# Mutating a minibinder against the CEMIP G8 domain

The target was the G8 domain of human cell migration-inducing and hyaluronan-binding protein (CEMIP).

Target sequence: QPWNPGHDQDHHVHIGQGKTLLLTSSATVYSIHISEGGKLVIKDHDEPIVLRTRHILIDNGGELHAGSALCPFQGNFTIILYGRADEGIQPDPYYGLKYIGVGKGGALELHGQKKLSWTFLNK

Starting binder sequence: SDGGELEVNILIELYDKDGNKLDEVDLDYVPKLKDPDEKVNITLRIRINDDGDEVEIFIEILYGDDEGVEVEYKAKADDIQARVTVDVKLN

The two are predicted to dock like this:
């Protein structure tokens, strides 16, 4: 299921209920929570994809995939964790601010084949 | 630097349900690439089972003919949570 959330720093994203979303273009959101069997898959195409979010939490059956062992990611995917620690947002007690967390039942799978196929930037 | 210097920094911090740090996997790796177009395969896999008491971490950076690094880490504890930081740079 193609997914293009656009750029909205106030958008709290939850991917759940066994849904699989395919990120097709660059996006800015406030946060991403992948759980309840939800999956976020990054489209591997010519256009670079930059995902900007304050944090990503993956638990309770959630998964984030960029490429696979059999089909490594060929494009360019960048996650930017943005914001300042002093922006008055109450941190998660385990992860703090600006994080990618994997909890109970979660999975993170990143498979790249070329330099800079994917990266996380802390800005 | 000498063309094609790729720097990979991967830090995975493990916490229990009370927020105490259990352990970490900290990989800082600079492959010795002979040219900037050399393919580098980077794999990061983190899975925590459905009960939350077992974590598997696999990191693999491969280039050339069997050159690179591989890290495999497994642990058991109650209610494991992982925080992931990845930075991949081309200098």

Every structure and binding effect described here was predicted by computer rather than measured.

## 1. I42N/L44G/R83V

The starting binder served as the first template, the design to beat. Its I42 and L44 paired backbones with target G112 and L110, while I42 rested against target W118 and R83 against target Y95.

With these mutations, predicted recognition of the target deteriorated, and the template stayed. No reliable bound arrangement emerged. Asparagine and glycine both favor strands less than the residues they replaced, so they may have loosened the pairing strand, though R83V could also have contributed.

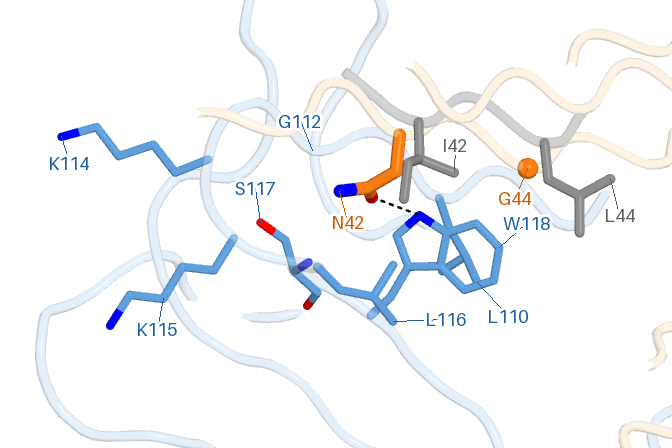
I42N and L44G near target L110, G112 and W118, with old side chains in gray, new ones in orange and target residues in blue. Each close-up shows one of several predicted models, with close polar atoms joined by dashes; the discussion ignores those that don't recur across predictions.

## 2. I42V/Q81K/D87E

Binder I42 lay against target W118, Q81 leaned on target Y94 and Y95, and D87 grazed target T119.

With all three replaced, the complex was predicted to be more stable, and this variant became the template. The new residues made the same contacts as the old, leaving the gain unexplained.

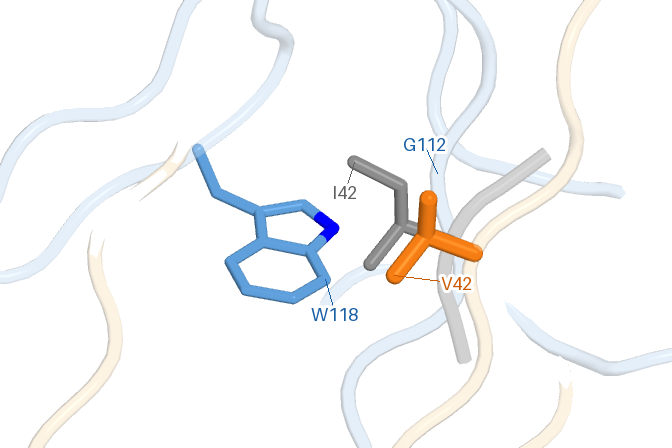
I42V beside target G112 and W118.

## 3. D18W/N41G/I46Q

Binder D18 brushed target Y94, and N41 hydrogen-bonded to target Q113. Binder I46 sat against target V102 and L108.

Once the mutations were made, the modelled interaction was roughly preserved, and the template was kept. W18 remained peripheral and G41 lost the hydrogen bond. Q46 gave up packing with target L108 but retained its backbone pairing there. New contacts elsewhere, including binder L44 against target W118, may have compensated.

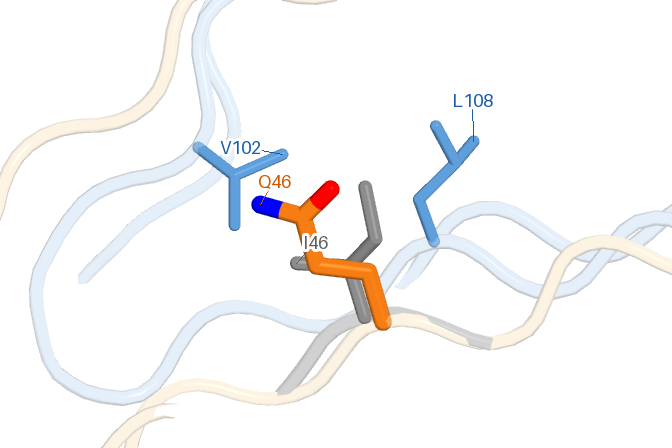
I46Q beside target V102 and L108.

## 4. I48H/K81F

At the end of a binder strand, I48 nestled against target V102, G103 and K104. Binder K81 lay on target Y94 and Y95.

Following these mutations, the binder was predicted to bind more weakly, so both were dropped. H48 hydrogen-bonded to the target backbone at G103 and G105 but left V102, while F81 spread across more of the target, including Y99 and V102. Binder N49 lost its backbone pairing with target G105. The rings may have gained their contacts at the expense of the fit between backbones.

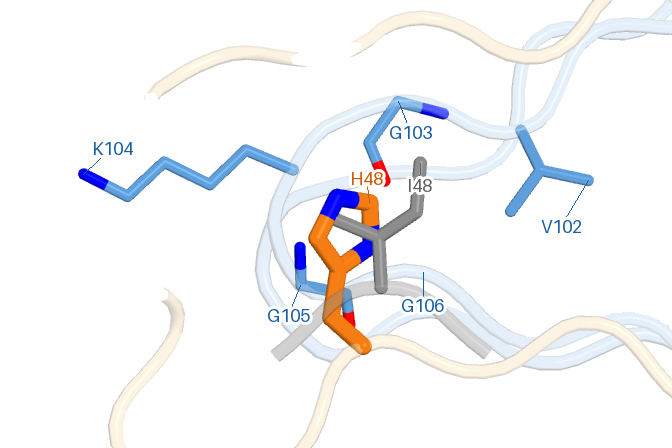
I48H beside target residues V102 through G106.

## 5. L90E

Binder L90, near the C-terminus, made only glancing contact with target L116.

The predicted affinity conferred by L90E exceeded that of the template, and the mutation was carried forward. E90 lay against target K115 and formed a salt bridge with it. The likely benefit was trading an underused hydrophobic side chain for a negative charge beside a lysine-bearing loop.

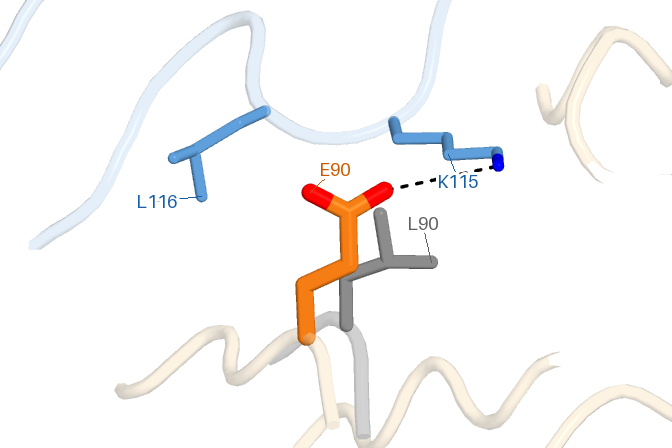
L90E beside target K115 and L116.

## 6. P36E

P36, in a binder loop, skimmed target K115.

As I read the prediction, P36E was a non-event for binding, and it was not adopted. E36 hardly reached the lysine either. An acid near this loop probably helps only when positioned to make a steady contact.

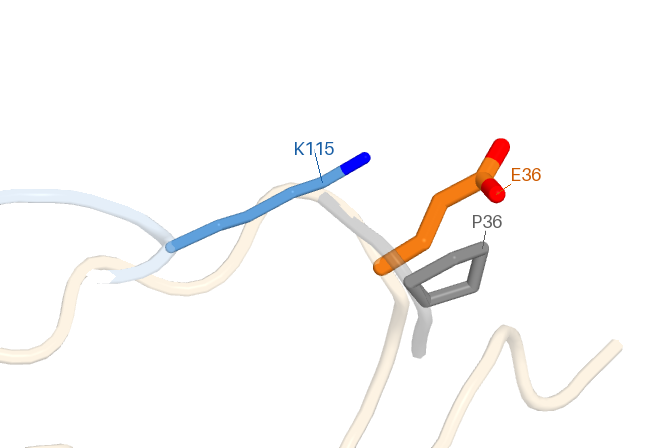
P36E near target K115.

## 7. R47P/A82P

Binder R47 formed salt bridges with target E63 and E109. On the other contacting strand, A82 paired backbones with target V102.

With both prolines in place, predicted recognition deteriorated sharply, and the template stood. The binder had no dependable placement on the target. Proline lacks the amide hydrogen used in strand pairing and distorts strands, so either substitution could have been disruptive, as could losing the salt bridges.

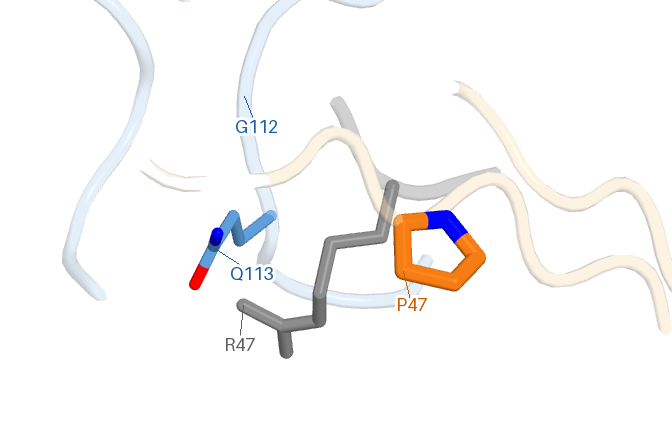
R47P, with the old binder laid onto the new pose and target G112 and Q113 drawn.

## 8. N41E

Binder N41 touched target Q113 and hydrogen-bonded to it.

When the binder acquired N41E, the computed complex was about as stable as before, leaving the template unchanged. E41 kept both interactions, suggesting that either polar side chain could serve. The earlier variant containing G41 had also scored about level, so this hydrogen bond may matter little.

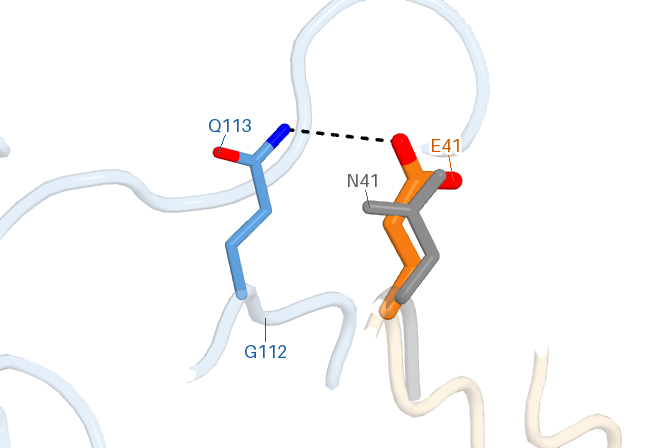
N41E beside target G112 and Q113.

## 9. Y29Q/P31I

Y29 and P31 shared a binder strand, and neither had lasting contact with the target.

Once both were mutated, the predicted interaction was strengthened, making this variant the template. Q29 and I31 also stayed clear of the target, so direct contacts offered no explanation. Replacing proline with strand-friendly isoleucine might have steadied the fold, but neither mutation was tested alone.

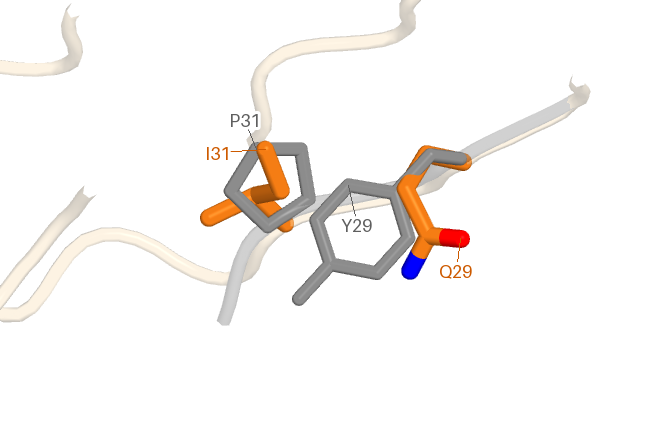
Y29Q and P31I, with no target residue close enough to be drawn.

## 10. D35Y/K39E/V84F

Binder loop residues D35 and K39 grazed target K114 and Q113, respectively. Binder V84 fitted against target I100 and L108.

Following these mutations, the binder was expected to bind far more weakly, and the variant was discarded. Y35 stayed marginal, E39 hydrogen-bonded to target Q113, and F84 additionally reached target L110 and F120. However, binder R83 lost its hydrogen bonds to the target backbone at Y95 and K98. The bulky phenylalanine may have displaced its neighbor, although the loop mutations could share the blame.

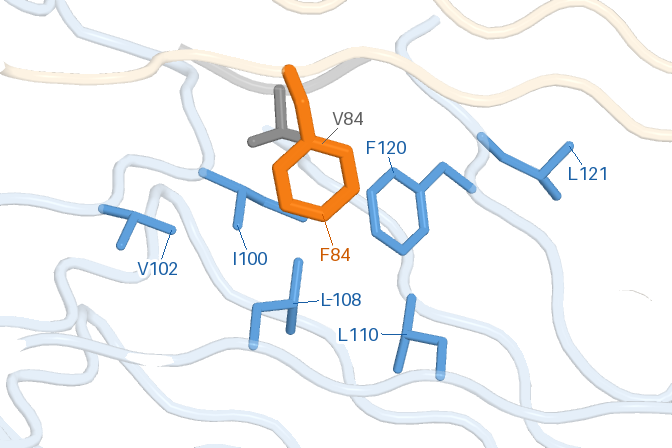
V84F among target I100, L108, L110 and F120.

## 11. V42I/K81Q

These mutations restored two starting residues. Binder V42 had packed against target W118 and made backbone hydrogen bonds to it and to G112, while K81 lay along target Y94 and Y95.

The predicted affinity trailed far behind that of the template, which was retained. I42 lost the hydrogen bond to target W118, and Q81 gained one to target Y95. Such small shifts hardly explained the drop, but the result suggested that V42, K81 or both mattered.

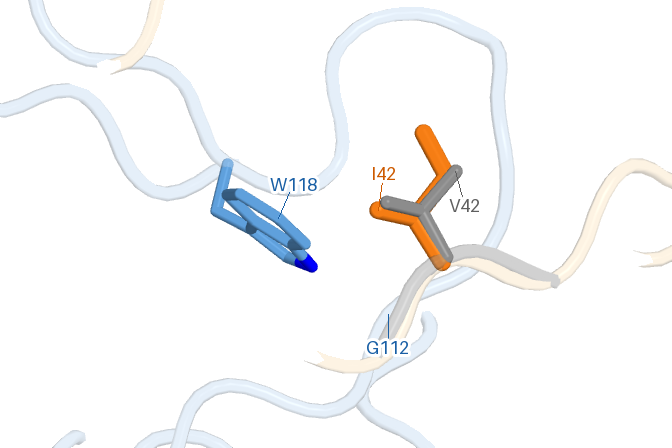
V42I beside target G112 and W118.

## 12. T43V/I48L/A82P

Binder T43 touched target H111, I48 covered target V102 through K104, and A82 paired with the backbone of target V102.

The way I see it, this combination was a large predicted loss for binding, and it was not kept. No trustworthy complex emerged. Both variants containing A82P ended this way, which pointed to broken strand pairing without isolating it as the cause.

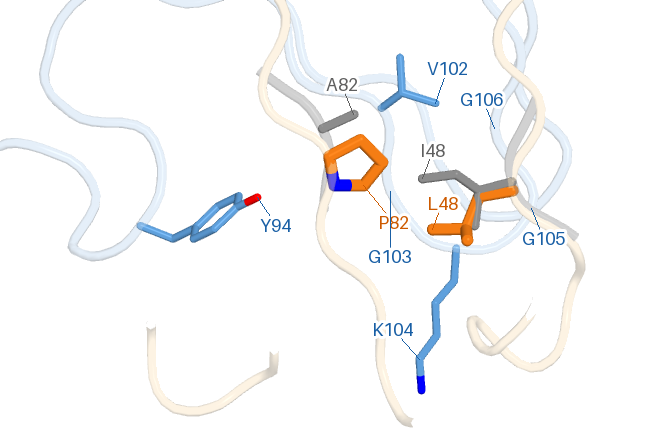
I48L and A82P near target Y94 and V102 through G106.

## 13. D18I/P36W/K81I

Binder D18 had no consistent target contact, the backbone of P36 hydrogen-bonded to target K114, and K81 rested on target Y94 and Y95.

With these hydrophobic replacements, predicted recognition deteriorated, so the template remained. I18 brushed target Y94, W36 traded the hydrogen bond for packing against target K115, and I81 added target G103 to the tyrosine contacts. Meanwhile, binder V42 and I48 lost packing with target W118 and K104, respectively. The new contacts may have pulled the established interface out of line.

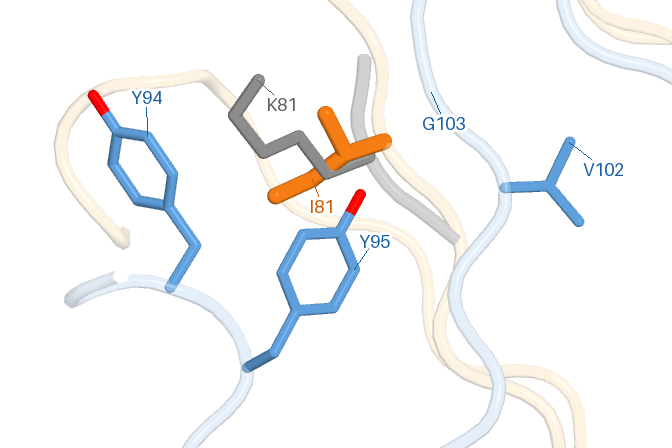
K81I beside target Y94, Y95, V102 and G103.

## 14. V88A

Binder V88 only lightly touched target L116 and T119.

With alanine there, the modelled complex was about as stable as before, and the template was kept. A88 settled against target S117, and binder V86 gained backbone pairing with target W118, while binder V42 lost its packing on that tryptophan. The valine side chain at position 88 had probably contributed little.

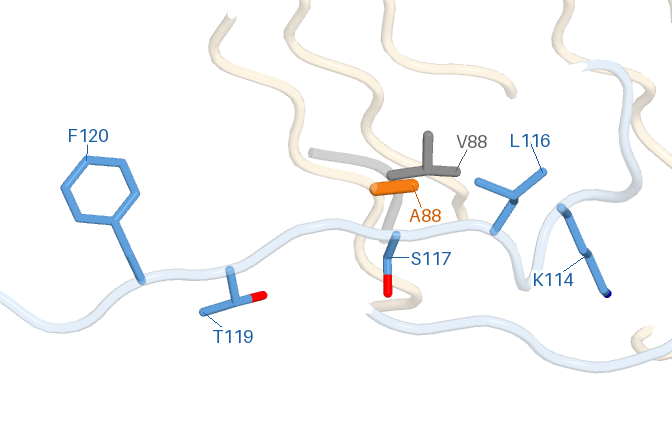
V88A near target L116, S117 and T119.

## The final design

The best design was variant 9, carrying Y29Q/P31I/I42V/Q81K/D87E/L90E. It was predicted to bind far better than the starting binder, with moderate confidence in the modelled interface.

Final binder sequence: SDGGELEVNILIELYDKDGNKLDEVDLDQVIKLKDPDEKVNVTLRIRINDDGDEVEIFIEILYGDDEGVEVEYKAKADDIKARVTVEVKEN

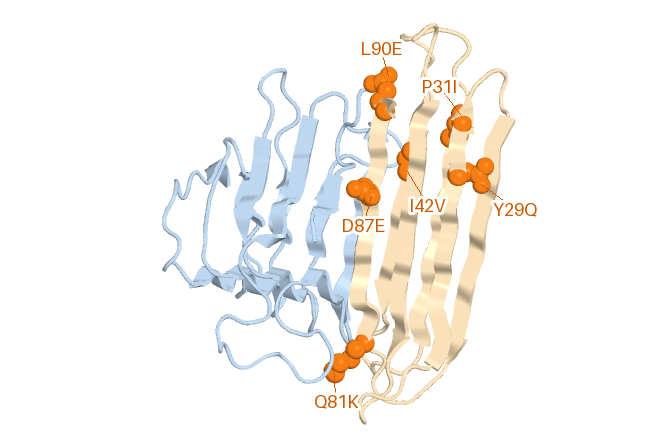
The whole final complex, with the target in pale blue, the binder in pale orange and side chains that differ from the start as orange spheres.

## What this target wants

The predictions favored two binder strands that pair backbones with the target. Binder positions 42, 44, 46 and 48 followed target G112 back to G105, while positions 82 and 84 met target V102 and I100. Small or aliphatic side chains suited these sites, notably V42 against target W118, I48 against target V102, and V84 against target I100 and L108. Position 46 accepted glutamine in one combination.

Around this core, the favored design used long, charged side chains. Binder R45 and R47 met target E109, with R47 also reaching E63, and binder K81 and R83 lay along the target's tyrosines. Glutamate at position 90 was the only gain traced to a single mutation, bridging first to target K115 and, in the final design, to K114. Binder positions 36, 41 and 88 tolerated the single mutations tried.

The predictions argued against proline in the pairing strands, glycine at position 44, rings at positions 48, 81 and 84, and giving up V42 and K81 together, though all these warnings came from combined mutations. Variants that added bulky contacts while losing established backbone hydrogen bonds were repeatedly predicted to bind more weakly.